Researcher: A phenylalanine on a target helix stands out at this site on an M67 family metallopeptidase from an Acidobacteriota bacterium.

The target sequence is: MRVRRAVIDAIVEQARRERPLECCGLLIGTGDEVIQSRAARNARASAVAYLVDPRDHFDAIRDARAKGLSVVGAYHSHPRSPAQPSETDIREANDPDFIHVIVSLANEEPQVAAFRMNDGQAIGLPLAIVD

The starting 74-residue minibinder is: QKKEKEKLILKILKELKEMEKLFKSDSNESDSQFKRLFKSIKKFVEINSKDGQDALVEFIKEVLELLKEAMKKQ

Predicted complex (target, then binder):
Amino acid sequence: MRVRRAVIDAIVEQARRERPLECCGLLIGTGDEVIQSRAARNARASAVAYLVDPRDHFDAIRDARAKGLSVVGAYHSHPRSPAQPSETDIREANDPDFIHVIVSLANEEPQVAAFRMNDGQAIGLPLAIVD
Amino acid sequence: QKKEKEKLILKILKELKEMEKLFKSDSNESDSQFKRLFKSIKKFVEINSKDGQDALVEFIKEVLELLKEAMKKQ
């Protein structure tokens, strides 16, 4: 998948700002191309769990549609664990085309990884940072 | 007032379930976008329904109106 550098930078900045809570948001683009990110409220307000606030999710769909884009995925942070999806993340995924980006702040250097999730499995996606 | 709010929450959950049936087509990207949103709404309601807060009831009403408007504009 392809993602703009500005999106990665914004996600990492948000993750650092909201630590020790998990941050989350939506990925906007077309197909396997992520063009923008949209920060969202974490409806769980937790260091170990997240849920994108449905109001922010709806707004993201509406705003993306107005630009001829779509919500292609979501992101969230792991303040203390690796950039790998949890068992819950995998179990709750039900769209094989949805991109999942995880940013980990467990180490001093941020780790960013992308996945698709289908049939109880997570498949790592090569992440090509552009611009 | 708790009983009335709980009854309203259950009614709203029923409406969400009926709306979910309308967003079943995978061949329509707009429907796919709302399918995932619908799952998030159900989970949000599940997490917050234990407290019976006025804010939850008002939020659900707001979201239902937004979804109804989106369905009309298809």

How do they meet?

Modeller: All structures and outcomes here come from comparing computed models, not from measurement. That phenylalanine, target Phe58, touches Phe34 and Leu37 on the binder's second helix and Leu66, Leu67 and Ala70 on its third. This design is our first baseline.

Researcher: Does a candidate with Ser32→Ala, Arg36→Leu, Leu37→Ala and Leu66→Phe outperform the baseline at binding?

Modeller: No, they are predicted to perform alike, so the baseline stays. Binder Ala37 keeps target His57 but loses Pro54, Phe58 and Ile61, and binder Leu36 loses target Phe98. The binder shifts, and its larger Phe66 reaches target Arg55 and Asp59, perhaps compensating.

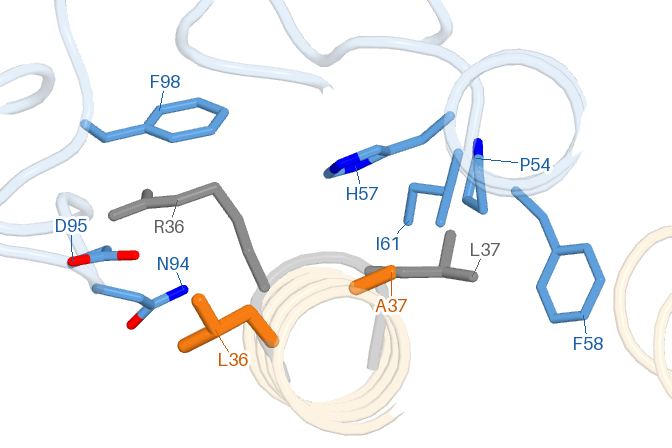
Leu37→Ala and Arg36→Leu, with old side chains gray, new ones orange and target residues, including His57, Phe58 and Phe98, blue. Throughout, dashed lines are the polar contacts of just the one model drawn; the text goes by what most predictions agree on, which may be fewer bonds.

Researcher: Would you expect Arg36→Tyr, Leu37→Gln, Ser40→Arg and Lys43→Tyr to destabilise the complex?

Modeller: Yes, it is predicted to be destabilised, and no reliable arrangement emerges. Making binder Leu37 polar may spoil its hydrophobic packing, and tyrosine cannot reproduce binder Lys43's salt bridge to target Glu92.

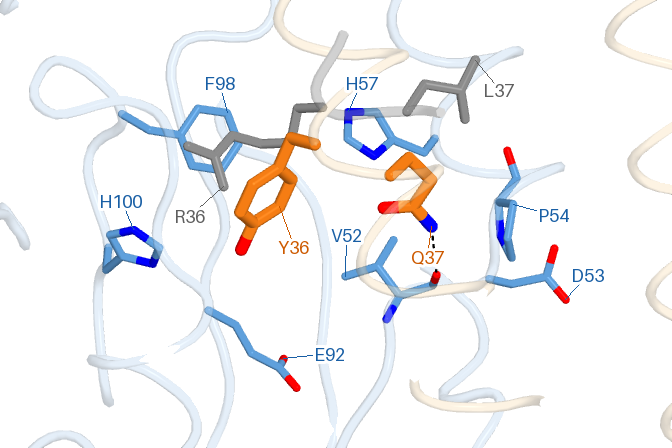
Leu37→Gln and Arg36→Tyr with target Pro54, His57 and Phe98.

Researcher: Would Ser40→Asp with Lys43→Leu make a stronger or weaker candidate?

Modeller: Weaker, by prediction, with the binder's placement uncertain. Adding a negative charge while removing the positive partner of target Glu92 could be unfavourable.

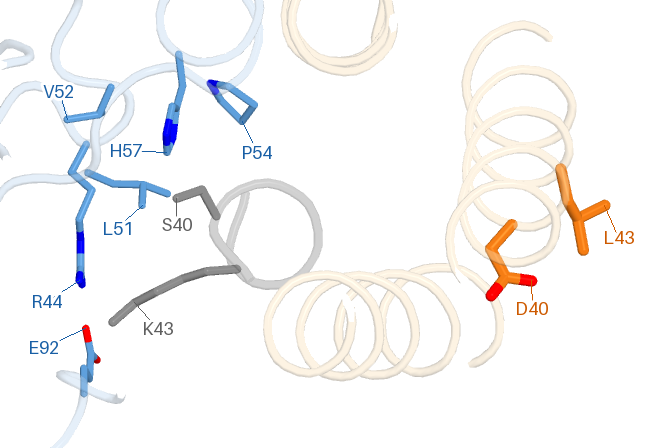
Lys43→Leu and Ser40→Asp, laid onto the earlier design's pose, with target Leu51, His57 and Glu92.

Researcher: Will Gln33→Leu, Phe34→Glu, Ile41→Trp and Lys43→Tyr let the binder engage more strongly?

Modeller: No, less strongly in the model, which finds no convincing fit. Leucine cannot make binder Gln33's hydrogen bond to the target Val71 backbone, and glutamate puts charge where binder Phe34 met target Phe58 and Ile61. Either could contribute.

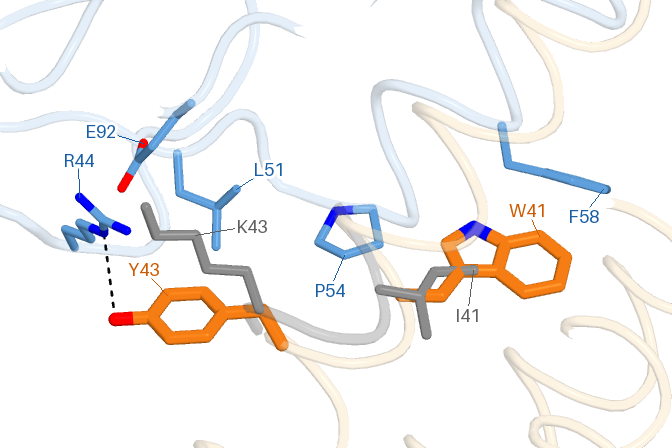
Lys43→Tyr and Ile41→Trp with target Leu51, Pro54 and Glu92.

Researcher: Should Ser30→Gly, Gln33→Ile, Arg36→Asn and Phe59→Met go into affinity maturation?

Modeller: No, they are predicted to undermine binding, and the new contacts are too uncertain to read. Glycine may loosen the second helix, while the binder gives up Gln33's hydrogen-bonding group and Arg36's long reach toward target Asp95 and Phe98.

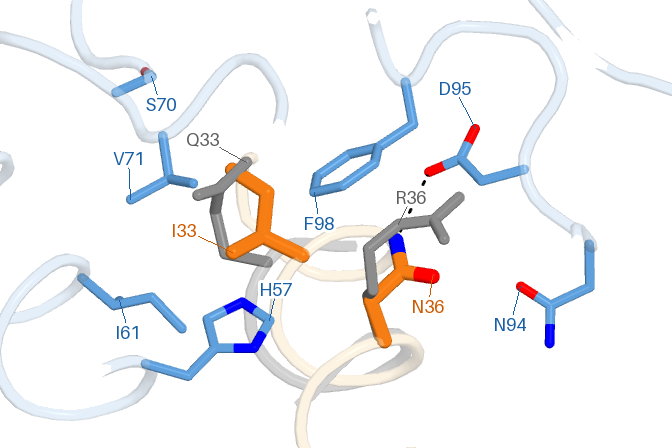
Arg36→Asn and Gln33→Ile with target Val71, Asp95 and Phe98.

Researcher: What do you predict for Ser32→Lys, Phe44→Tyr, Phe59→Leu and Ala70→Asp?

Modeller: Stronger engagement is expected, and all four enter the baseline. Binder Lys32 forms a salt bridge with target Asp97, and binder Asp70 with target Arg65. Binder Leu59 adds contact with target Phe58, while binder Tyr44 keeps target Ala43 and Pro54 but loses Leu51. Matching the target's charges plausibly helps, though no change is isolated.

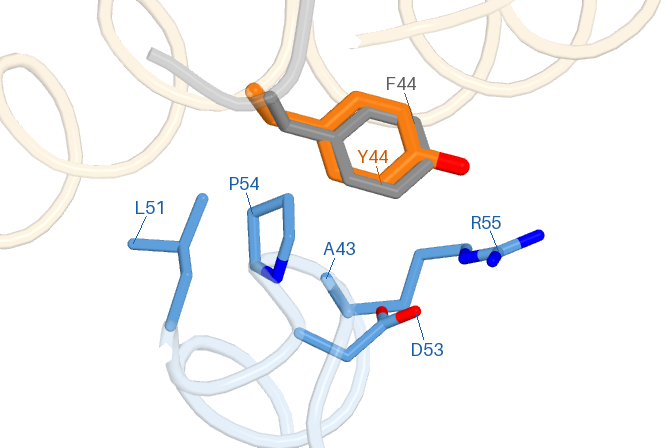
Phe44→Tyr with target Ala43, Leu51 and Pro54.

Researcher: Does Arg36→Val outperform this baseline?

Modeller: No, it is predicted to underperform by a wide margin, with no dependable binding position. Binder Arg36 paired with target Asp95 and lay against Phe98. Short, uncharged valine may replace neither interaction.

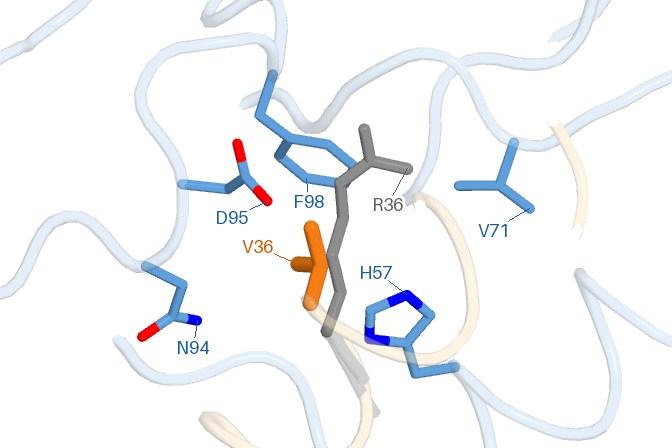
Arg36→Val with target Asp95 and Phe98.

Researcher: Would Glu62→Tyr destabilise the complex?

Modeller: Yes, destabilisation is predicted. This third-helix position trades target Phe58 for Arg55, and binder Leu59 and Val63 also leave Phe58. The bulky ring may disturb nearby packing, despite contacts gained on the second helix.

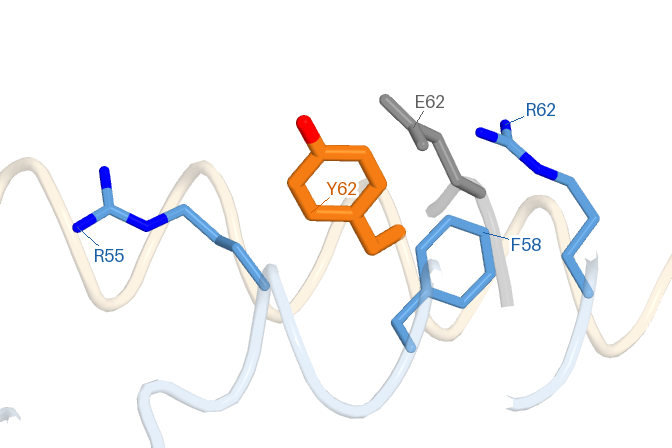
Glu62→Tyr with target Arg55, Phe58 and Arg62.

Researcher: Would Ile12→Leu make a stronger or weaker candidate?

Modeller: Far stronger, by prediction, and it joins the baseline. Neither side chain makes lasting target contact from the first helix. Elsewhere, binder Glu62 gains a salt bridge to target Arg55, and binder Ser40 switches its hydrogen bond from target His57 to the Val52 backbone. Altered packing within the binder may be responsible.

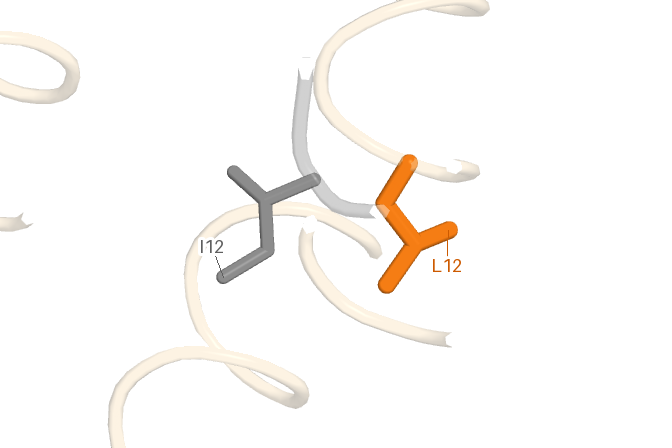
Ile12→Leu, with the old binder laid onto the new pose and no target residue close enough to draw.

Researcher: Will Lys17→Arg, Asp31→Ser, Ser40→Thr and Lys43→Arg strengthen engagement?

Modeller: No, modelled engagement is about as strong, so none is adopted here. Binder positions 17 and 31 stay off the target. Binder Thr40 hydrogen-bonds to target His57 instead of Val52, and binder Arg43 preserves the bridge to target Glu92.

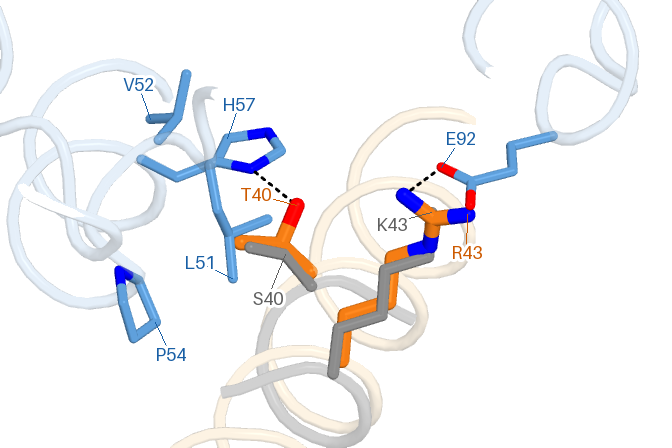
Ser40→Thr and Lys43→Arg with target Val52, His57 and Glu92.

Researcher: Should Lys35→Leu go into affinity maturation?

Modeller: No, it is expected to undermine binding. Neither residue at this second-helix position touches the target consistently, so the contacts leave this unexplained.

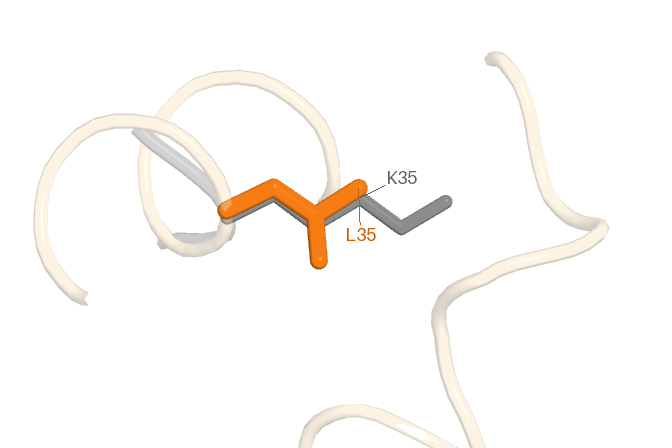
Lys35→Leu, with no target residue close enough to draw.

Researcher: What would Ser40→Thr with Ile60→Leu do to engagement?

Modeller: Strengthen it, according to the prediction, so both are kept. Binder Thr40, with its extra methyl group, rests against target Pro54 and hydrogen-bonds to His57 in place of the Val52 backbone. Binder Ile41 also gains contact with Pro54, while binder Leu60 stays off the target. Threonine brought no net gain among different changes earlier, so it cannot take sole credit.

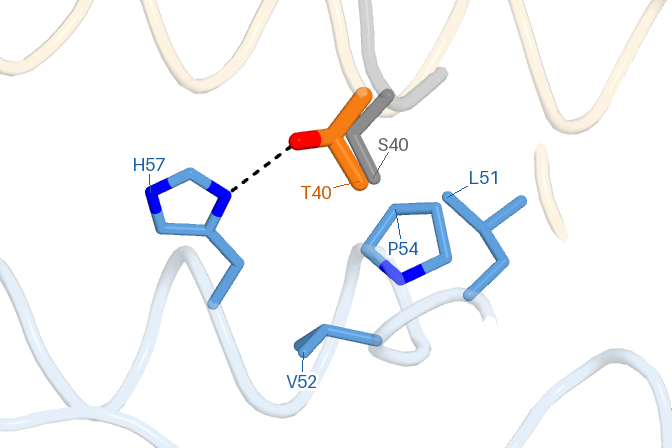
Ser40→Thr with target Val52, Pro54 and His57.

Researcher: Does Met19→Leu with Arg36→Ile outperform the baseline?

Modeller: No, their predicted binding is alike, and the baseline stands. Binder position 19 is outside the interface. Binder Ile36 loses the polar bonds to target Val71 and Asp95 but nestles against His57, Asn94, Asp95 and Phe98. Packing can apparently substitute here, though valine fared poorly in an earlier baseline.

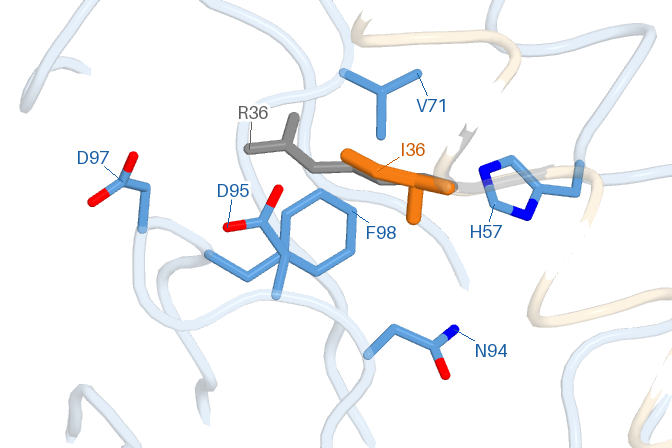
Arg36→Ile with target His57, Asn94, Asp95 and Phe98.

Researcher: Would you expect Phe34→Arg, Ile41→Ser, Leu59→Phe and Glu62→Leu to destabilise the complex?

Modeller: Yes, severely, in the prediction. Binder position 34 loses target Phe58 and Ile61, binder Ser41 only grazes target Pro54, and binder Leu62 cannot form a salt bridge with target Arg55. Binder position 59 keeps its partners. Hydrophobic and electrostatic losses probably add up.

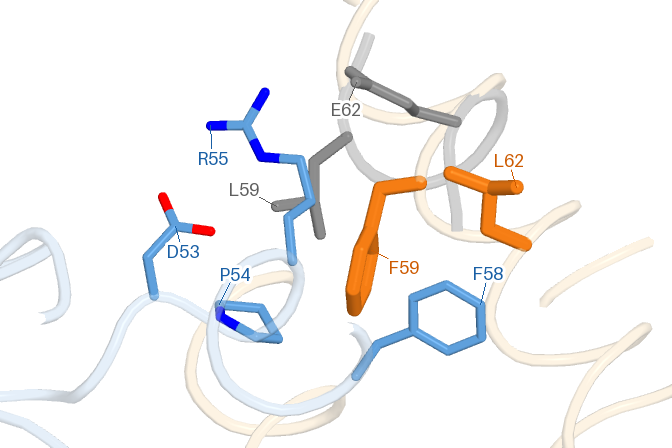
Leu59→Phe and Glu62→Leu with target Pro54, Arg55 and Phe58.

Researcher: Is Ile47→Pro a stronger or weaker candidate?

Modeller: Weaker, as modelled. Binder Ile47 leaned on target Arg44 and Leu51, whereas proline just brushes Arg44. Proline may distort the second helix, which would fit the contacts lost by binder Phe34 and Leu37.

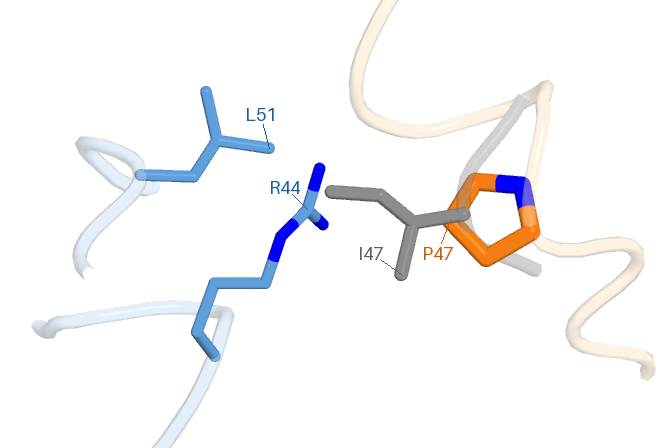
Ile47→Pro with target Arg44 and Leu51.

Researcher: Will Lys32→Pro with Arg36→Tyr let the binder engage more strongly?

Modeller: No, far less strongly, by prediction. Binder Tyr36 touches target Asp95 and Phe98 but lacks arginine's salt bridge and hydrogen bond. Binder Pro32 loses a faint contact with target Asp97 and may strain the helix. Their effects cannot be separated.

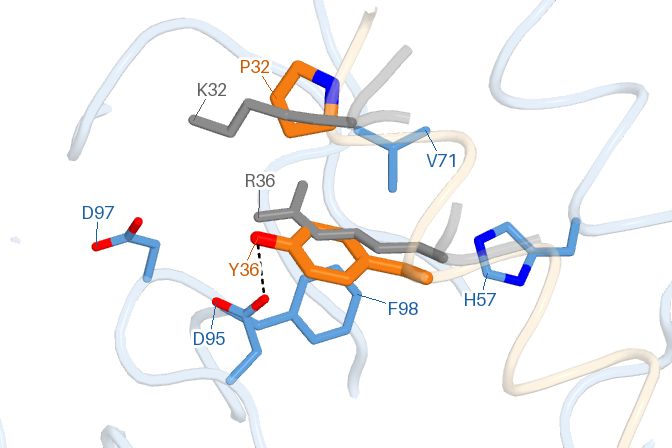
Arg36→Tyr and Lys32→Pro with target Val71, Asp95, Asp97 and Phe98.

Researcher: Which design is best overall?

Modeller: The one carrying Ile12→Leu, Ser32→Lys, Ser40→Thr, Phe44→Tyr, Phe59→Leu, Ile60→Leu and Ala70→Asp. Its interface is confidently modelled, and it is predicted to bind far better than the start.

Its sequence is: QKKEKEKLILKLLKELKEMEKLFKSDSNESDKQFKRLFKTIKKYVEINSKDGQDALVELLKEVLELLKEDMKKQ

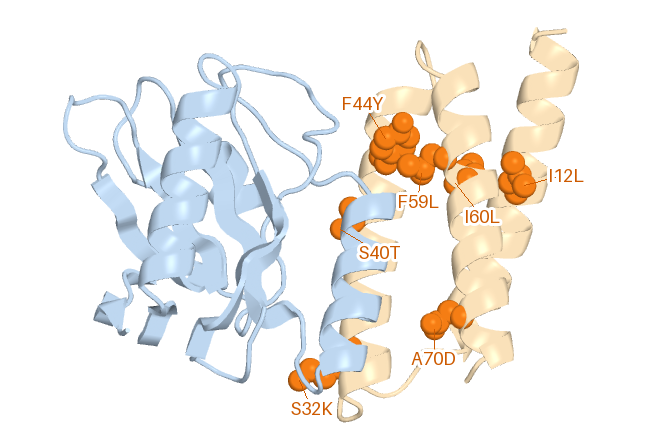
The final complex, with the target pale blue, the binder pale orange and side chains that differ from the start as orange spheres.

Researcher: So what does this target want from a binder?

Modeller: The predictions favour hydrophobic cover over target Pro54, Phe58 and Ile61, supplied by binder Phe34, Leu37, Ile41, Leu59, Leu66 and Leu67. Binder Tyr44 and Ile47 extend it to target Leu51.

Around that patch, they favour complementary charges: binder Arg36, Glu62 and Asp70 opposite target Asp95, Arg55 and Arg65 respectively, and lysine or arginine at binder position 43 near target Glu92. Binder Gln33 hydrogen-bonds to target Val71, and a small hydroxyl side chain suits binder position 40. Leucine at binder position 12 is favoured even without touching the target.

They disfavour binder Leu35, Val36, Pro47 and Tyr62 as single changes. Combinations with a charged residue at binder position 34, tyrosine at 36 or proline at 32 also fare poorly, though the blame there is less certain.